The face of this ester cyclase that the nanobody covers is mostly greasy. A loop carrying an exposed phenylalanine sits beside a C-terminal helix rich in leucine and methionine, while a strand and a neighboring loop add a polar, partly charged border. Every structure and every ranking below was computed; nothing was measured, so no statement about binding has been tested.

Target (ester cyclase, bacterial): MTDHRQRTQDINDRTYAAWNAHDPDAVAAVFAEDAVVREIGSPIESHGRAAVRARAVALLTAFPDFHLERVELIIDGDRHADRWILTGTHQGELFGIPPTGRRVRIEGATFTRMGPDGLVAEDVHLSDLAGLMAQLSG
Starting binder (nanobody): QVQLVESGGGLVQAGGSLRLSCVVSGSTLSGISLGWYRQAPGKQRELVAAIPSNGSTFYVDSVKGRFTISKDNAKKTVYLQMNSLKPEDTADYFCNLLSLASPGGPVWGQGTQVTVSS

Predicted structure:
Amino acid sequence: MTDHRQRTQDINDRTYAAWNAHDPDAVAAVFAEDAVVREIGSPIESHGRAAVRARAVALLTAFPDFHLERVELIIDGDRHADRWILTGTHQGELFGIPPTGRRVRIEGATFTRMGPDGLVAEDVHLSDLAGLMAQLSG
Amino acid sequence: QVQLVESGGGLVQAGGSLRLSCVVSGSTLSGISLGWYRQAPGKQRELVAAIPSNGSTFYVDSVKGRFTISKDNAKKTVYLQMNSLKPEDTADYFCNLLSLASPGGPVWGQGTQVTVSS
């Protein structure tokens, strides 16, 4: 019981540290080999640790000053939900959009399920994509 | 699997209009975000317009006021109405999904060719 909560807290702390160190290998390492990353309302997913790493490369390339702030964390056994703020400057390609130089600040939430190996098995994001697009538009 | 099929391109005189269509299969259109892109010969593919899932619209400056992106959920179709066309709008046009879960998106379709003659 307490092991689950502490393990979840530890993996969540590692996740934020990895993103904020701009280390795609460290980001991928918190995920299970067969992990899935989904977004609410999207039919497309990232499957497997290699795909998770590629997603991190894409986002960290788009925003070389990427920063992820944890606003809130709720833990319930092998599941947790966090609310976050992403900031960065659009200096690399994103969604086929060349660098705009614009600074972005978007809020989101992530629902996470842990696997039996103590690594992330599934992330489900709810992101403010409309807000992101508005901030990138001129 | 989600598939996107572009159509409606063609040859048009400068100042003319065209309406492109992107038919989405393998998913509902509500709740997904899409964009229209173009690729001129020898150039990188660039976004020209986007319609996030909430129905708001976004345009790059070069097309603002001339192009309109819209969707019809019942027909699972996203449109790009292109007015006041210029020779520099000549390109292959593509639609694609927008998602932070997979920022590279799905496989690109064949696109639809737009040629604007002066």

Binder residues are numbered sequentially along the chain, not by an antibody scheme. In the starting model, CDR3 did most of the work. Leu98 and Leu100 packed against the target's Phe95, Ser99 hydrogen-bonded to its Glu39 and Ser42, and Pro103 sat on its Arg55, Ala58 and Leu59. From CDR2, Pro52 and Phe58 met the helix around Ala130 and Met133. Framework residues Tyr37 and Leu47 held the loop at Phe95 to Ile97. This design was the first baseline.

## Candidate 1: A101V + G104N

Both replacements lay in CDR3. Ala101 packed on the target's Arg38 and Glu39, with backbone hydrogen bonds to Glu39 and Ser46; Gly104 had no steady contact. The pair was flagged as a possible affinity gain, a plain one in the prediction, and became the new baseline. Val101 now packed on target Val37 and Glu39 and kept the backbone bond to Ser46, while Asn104 only grazed Ala58. Valine's larger nonpolar side chain probably helped, though the two changes were not separated.

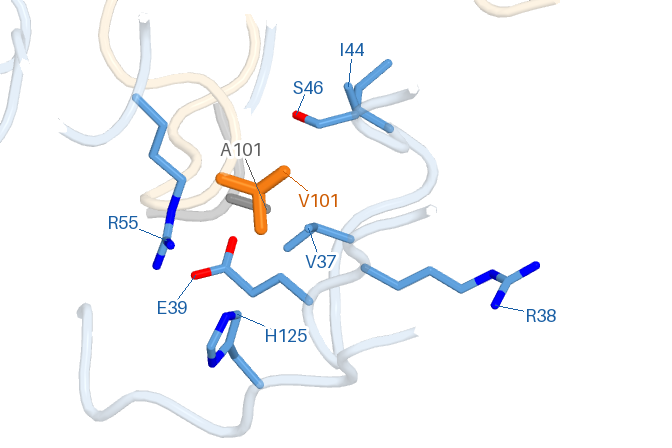
A101V in close-up, with the old side chain in gray, the new one in orange and target residues, including Val37, Glu39 and Ser46, in blue. Only one of the repeated predictions is pictured each time, with dashes for its possible hydrogen bonds; only those that persist from model to model count as bonds in the text.

## Candidate 2: S27A + S99H + L100Y

In CDR1, Ser27 packed on the target's Pro43. In CDR3, Ser99 hydrogen-bonded to Glu39, and Leu100 packed on Phe95, Leu129 and Leu132 while its backbone bonded to Arg55. With all three replacements in place, the binder was predicted to underperform the baseline by a wide margin, and it was dropped. The pose shifted. Ala27 lost its contact, His99 merely brushed Ser42 and Phe95, and Tyr100 met Glu39, Leu59 and Phe95 but neither helix leucine. The bulkier rings may not have fitted the space that serine and leucine had filled.

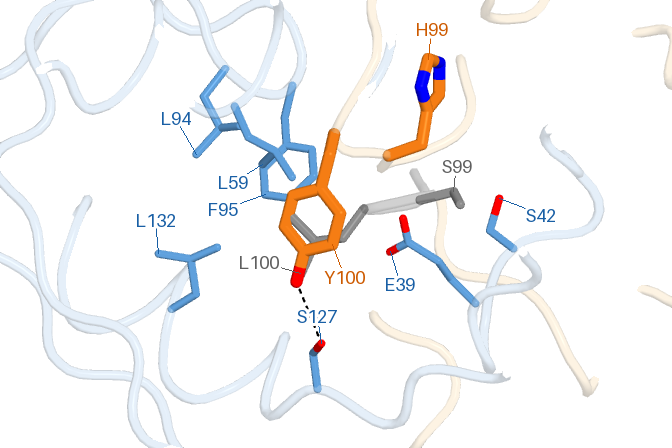
S99H and L100Y beside target residues Glu39, Phe95 and Leu132.

## Candidate 3: S99H + L100Y

This candidate repeated the two CDR3 replacements but kept Ser27. The starting contacts were the same: Ser99 to target Glu39, Leu100 to Arg55, Phe95, Leu129 and Leu132. Effect on the binder's predicted hold on the target: much looser, so the baseline stood. Retaining Ser27 had not rescued the pair. The pose moved again, with His99 against Ile44 and Tyr100 reaching Glu39, Arg55, Leu59, Leu94 and Phe95. Tyr100 even gained a hydrogen bond to Arg55, so new contacts did not make up for the displaced arrangement.

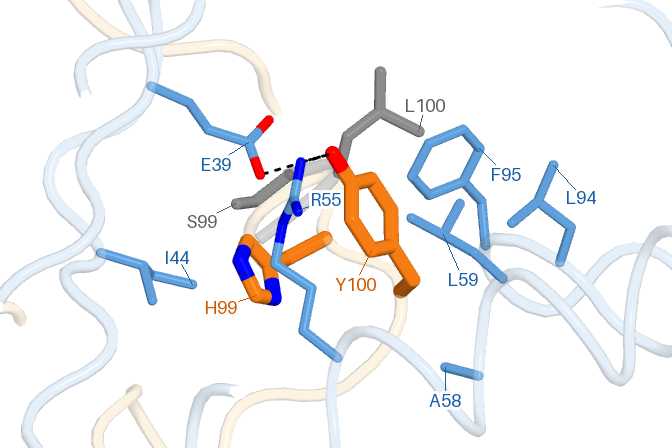
S99H and L100Y, with the old binder laid onto the new pose, near target residues Glu39, Ile44, Arg55 and Phe95.

## Candidate 4: S27V + P103I

Ser27 in CDR1 packed on the target's Pro43, and Pro103 in CDR3 on Ala58, Leu59 and Phe95. For this double replacement, predicted affinity stayed about level with the baseline, which was kept. Val27 still packed on Pro43. Ile103 held all three of proline's neighbors and added Leu94, although Val101 lost its backbone bond to Ser46. One nonpolar side chain had replaced another at position 103, which probably explains why little changed there.

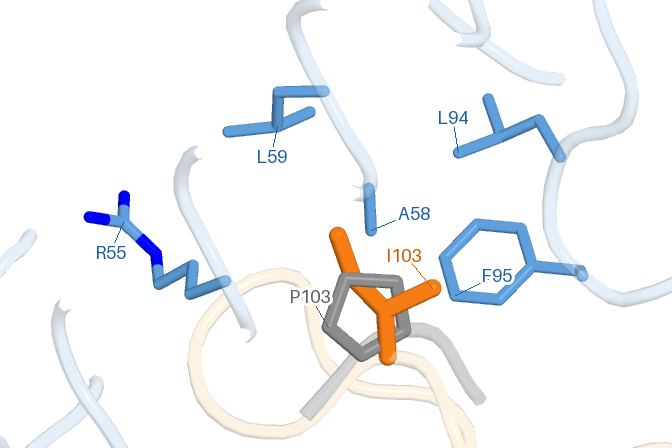
P103I among target residues Ala58, Leu59, Leu94 and Phe95.

## Candidate 5: S56L + F58S + L100Y

Two replacements fell in CDR2: Ser56 just grazed the target's Ala130, while Phe58 packed on Ile97, Met133 and Ser137. The third, in CDR3, removed Leu100 from Phe95, Leu129 and Leu132. The variant behaved in the prediction as a badly compromised binder and was not carried forward. Leu56 touched no more than serine had, Ser58 kept only glancing contacts, and Tyr100 met Glu39 and Phe95 in a shifted pose. Serine is too small and polar to replace phenylalanine's nonpolar surface, a likely part of the loss, but Tyr100 confounds the reading.

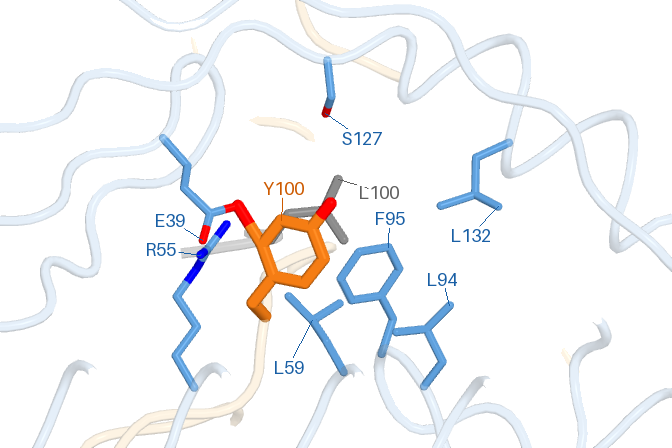
L100Y near target residues Glu39, Arg55, Phe95 and Leu132.

## Candidate 6: I32L + V101D + P103D

Ile32 in CDR1 packed on the target's Pro43. Val101 lay on Val37 and Glu39 with a backbone bond to Ser46, and Pro103 on Ala58, Leu59 and Phe95. The set was flagged as a possible affinity loss, plain in the prediction, and the baseline remained. Leu32 kept Pro43. Asp101 hydrogen-bonded to Ser46 but no longer packed on the strand, and Asp103 had no steady contact. A charged side chain is a poor substitute for proline beside alanine, leucine and phenylalanine, which may account for part of the drop.

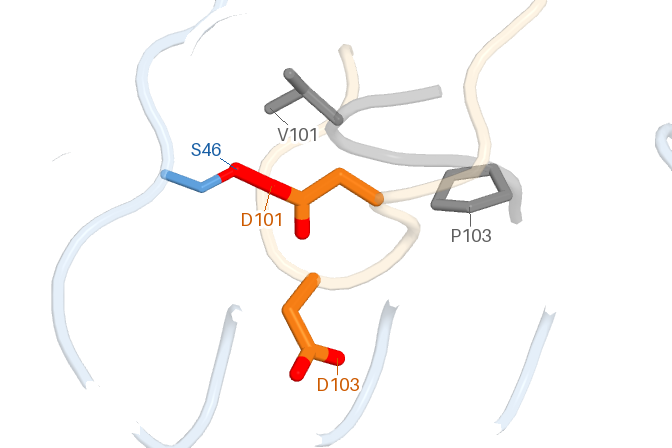
V101D and P103D, with the old binder laid onto the new pose and target Ser46 drawn.

## Candidate 7: L98D + S99W

These neighbors sit in CDR3, where Leu98 packed on the target's Phe95 and Ser99 hydrogen-bonded to Glu39. With both replaced, the binder was predicted to underperform the baseline severely, and it was set aside. The model could not place it reliably on the target, so there are no new contacts to interpret. Putting a charge where leucine had met an aromatic ring, next to a much larger residue, plausibly disturbed the center of the loop.

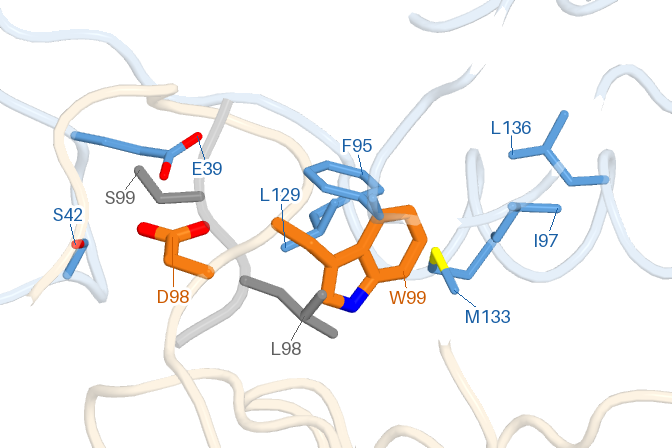
L98D and S99W, with the variant laid onto the earlier pose, near target residues Glu39, Phe95 and Leu129.

## Candidate 8: S102D + P106G

Both CDR3 residues faced the target's Ile44: Ser102 grazed it and Pro106 packed on it. Effect on the binder's predicted hold on the target: tighter, by a plain margin. The double replacement became the new baseline. Asp102 made only light contact with Ile44 and Ser46, and Gly106 made none that lasted. Elsewhere, Tyr37 gained a side-chain hydrogen bond to the backbone of Phe95, while Ser27 lost Pro43. The local contacts do not explain the gain.

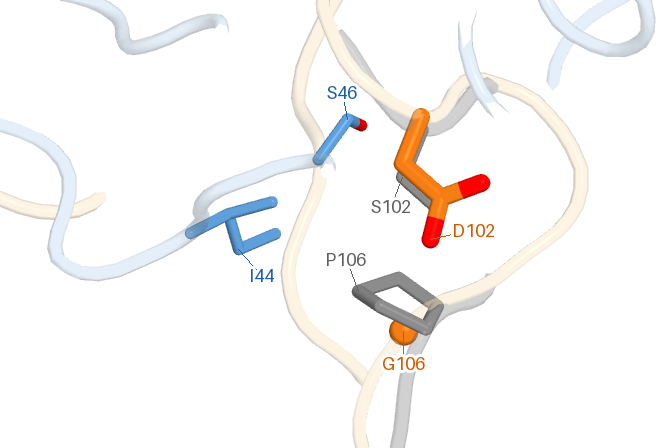
S102D and P106G beside target residues Ile44 and Ser46.

## Candidate 9: G31T + L97R + L100S

Gly31 in CDR1 skimmed the target's Gly41 and Ser42. In CDR3, Leu97 packed on Ile44, and Leu100 on Phe95 and Leu132 with its backbone bonded to Arg55. For this variant, predicted affinity fell below the baseline, which was retained. Thr31 still made light contact and Arg97 still packed on Ile44. Ser100 kept the backbone bond and gained hydrogen bonds to Glu39 and Ser127, but lost its packing. Those polar gains probably did not repay the missing nonpolar surface.

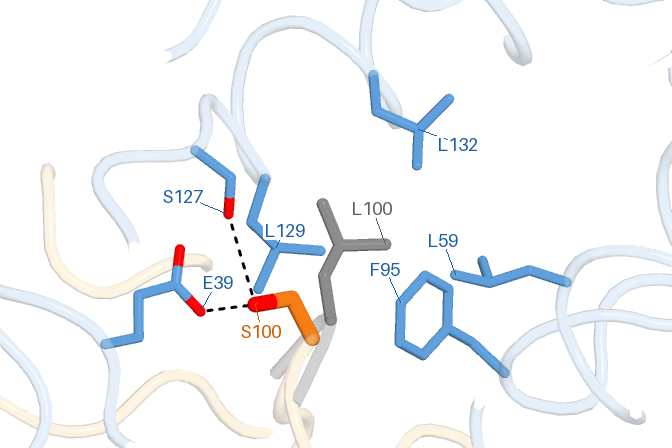
L100S near target residues Glu39, Phe95, Ser127 and Leu132.

## Candidate 10: N54M + S99H

Asn54 in CDR2 grazed the target's Ala130; Ser99 in CDR3 hydrogen-bonded to Glu39 and packed on Ile44. The variant behaved in the prediction as a severely compromised binder, leaving the baseline unchanged. Met54 grazed Ala130 just as asparagine had. His99 packed on Ser42 and Ile44 without the bond to Glu39. The larger ring at position 99 is the likelier source of trouble, though the two changes were not tested apart.

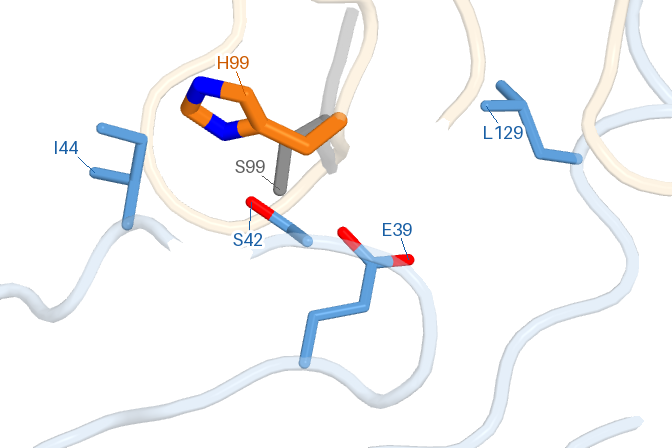
S99H near target residues Glu39, Ser42 and Ile44.

## Candidate 11: V101D + P103R

By now Val101 packed on the target's Val37, Arg38, Glu39, Glu45 and Ser46, with a backbone bond to Ser46. Pro103 lay on Ala58, Leu59 and Phe95. The pair was flagged as a possible affinity loss, and a large one, so it went no further. Asp101 only brushed Arg55, and Arg103 found no steady contact. Tyr37 and Leu98 also came away from Phe95. Two charged side chains had replaced nonpolar ones, a probable reason for the lost packing.

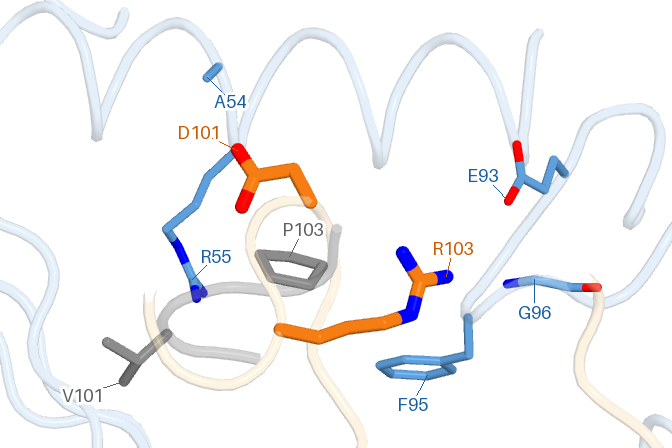
V101D and P103R, with the old binder laid onto the new pose, near target residues Arg55, Glu93 and Phe95.

## Candidate 12: G31K + N54Y + V101Q

Gly31 skimmed the target's Gly41 and Ser42, Asn54 grazed Ala130, and Val101 had its broad packing along Val37 to Glu39 and Glu45 to Ser46. With the three replacements in place, the binder was predicted to fall far short of the baseline, which stayed. Lys31 and Tyr54 made only light contacts. Gln101 hydrogen-bonded to Ser46, Arg55 and the backbone of Val37, and still packed on the strand. Its contacts do not explain the drop, although Leu47 lost its backbone pairing with Gly96.

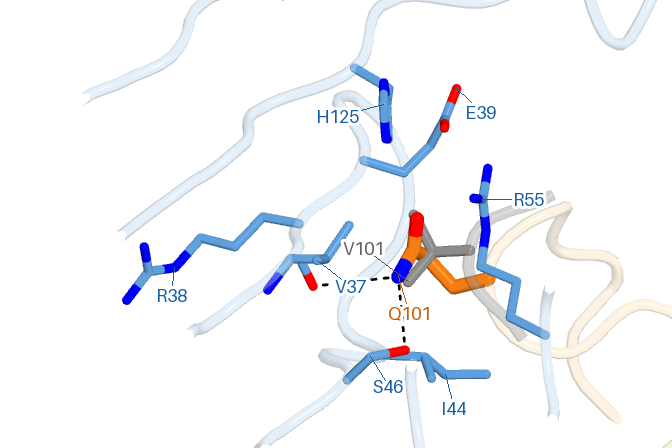
V101Q among target residues Val37, Glu39, Ser46 and Arg55.

## Candidate 13: F58P + L97V

Phe58 in CDR2 packed on the target's Ile97, Met133, Leu136 and Ser137; Leu97 in CDR3 packed on Ile44. Effect on the binder's predicted hold on the target: much looser, and the baseline held. Val97 kept Ile44, but Pro58 only touched Met133 and Ser137 lightly. Proline is smaller and lacks the aromatic ring, so lost nonpolar contact at position 58 is the more likely cause.

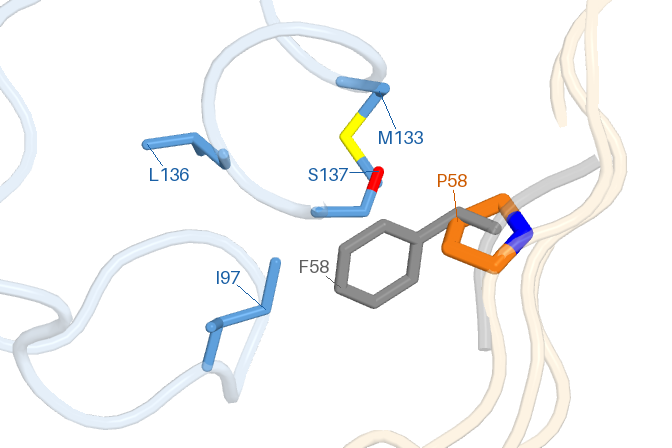
F58P near target residues Ile97, Met133, Leu136 and Ser137.

## Candidate 14: G31S + L97M + L100I

Gly31 skimmed the target's Gly41 and Ser42, Leu97 packed on Ile44, and Leu100 on Phe95 and Leu132 with a backbone bond to Arg55. For this variant, predicted affinity fell below the baseline, so nothing was carried forward. Ser31 changed little, and Met97 added Pro43. Ile100 gained a backbone bond to Glu39 and packed on Leu129 and Leu132, but lost Phe95. The differently branched side chain may have filled that spot less well.

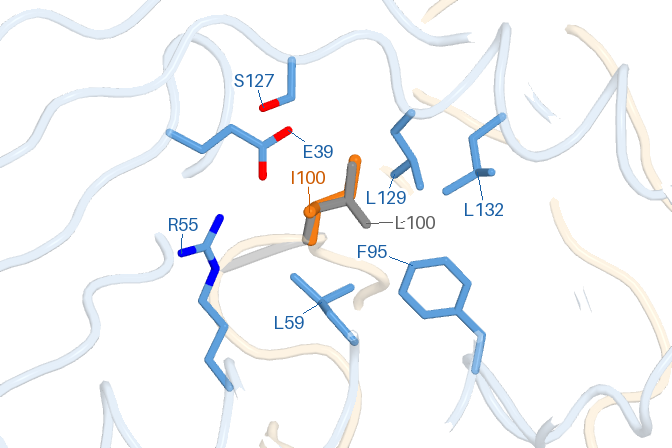
L100I near target residues Glu39, Arg55, Phe95 and Leu132.

## Candidate 15: G31S + L98P

Gly31 again skimmed the target's Gly41 and Ser42, while Leu98 packed on Phe95. The variant behaved in the prediction as a badly compromised binder and was discarded. Ser31 grazed only Gly41. Pro98 still packed on Phe95, yet Leu47 lost its backbone pairing with Gly96 and Pro103 lost Phe95. Proline's rigidity may have disturbed the loop, since the direct contact survived.

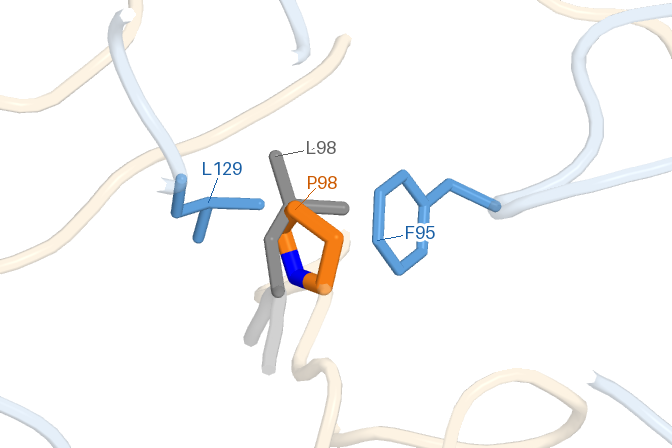
L98P beside target residues Phe95 and Leu129.

## Candidate 16: I32L + S33D + P52M

In CDR1, Ile32 packed on the target's Pro43 and Ser33 grazed Leu129; in CDR2, Pro52 packed on Ala130 and Met133. The trio was flagged as a possible affinity gain, plain in the prediction, and became the baseline. Leu32 kept Pro43, Asp33 packed on Leu129, and Met52 held its two helix neighbors while adding Leu129. Methionine's longer nonpolar side chain probably suited the helix, but the three effects were not separated.

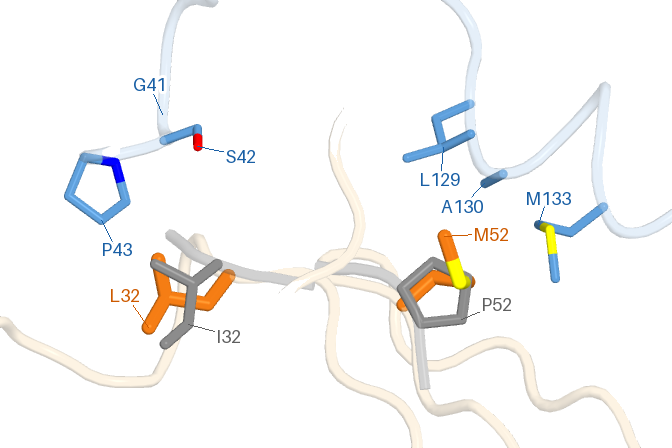
I32L and P52M near target residues Pro43, Leu129, Ala130 and Met133.

## What this target wants from a binder

The last baseline was the best design overall, and it was predicted to be far better than the start. It combined A101V, G104N, S102D, P106G, I32L, S33D and P52M.

Final binder: QVQLVESGGGLVQAGGSLRLSCVVSGSTLSGLDLGWYRQAPGKQRELVAAIMSNGSTFYVDSVKGRFTISKDNAKKTVYLQMNSLKPEDTADYFCNLLSLVDPNGGVWGQGTQVTVSS

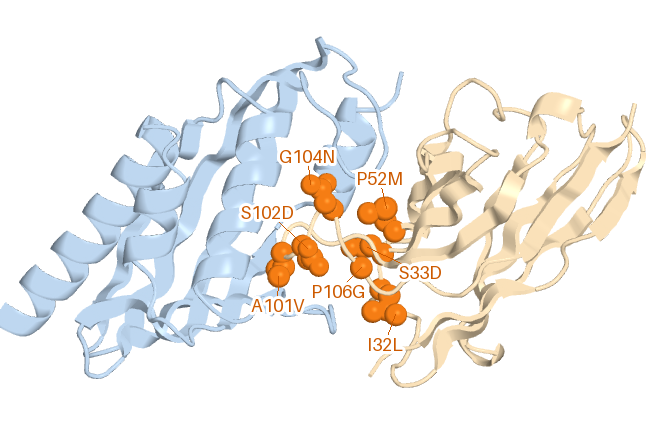
The whole final complex, with the target in pale blue, the binder in pale orange and the side chains that differ from the start as orange spheres.

The predictions favor a nonpolar core in CDR3. Leucine at 98 and 100 should be kept against the target's Phe95, with Leu100 also reaching Leu129 and Leu132. Tyrosine, serine and isoleucine at 100 all appeared in losing sets, as did aspartate and proline at 98. Position 99 seems to want a small residue: every set with histidine or tryptophan there fell far behind. Serine's bond to Glu39 may not be essential, as it is absent from the final contacts.

At 101, valine is favored over aspartate or glutamine, and at 103 a compact nonpolar residue over a charged one; proline and isoleucine looked interchangeable. Against the C-terminal helix, the predictions favor phenylalanine at 58 and methionine at 52.

Some lessons stay open. Changes at 31, 54 and 97 appeared only in losing combinations, where other replacements may have been responsible. The gains from S102D + P106G and from I32L + S33D + P52M belong to the sets, not to any single member.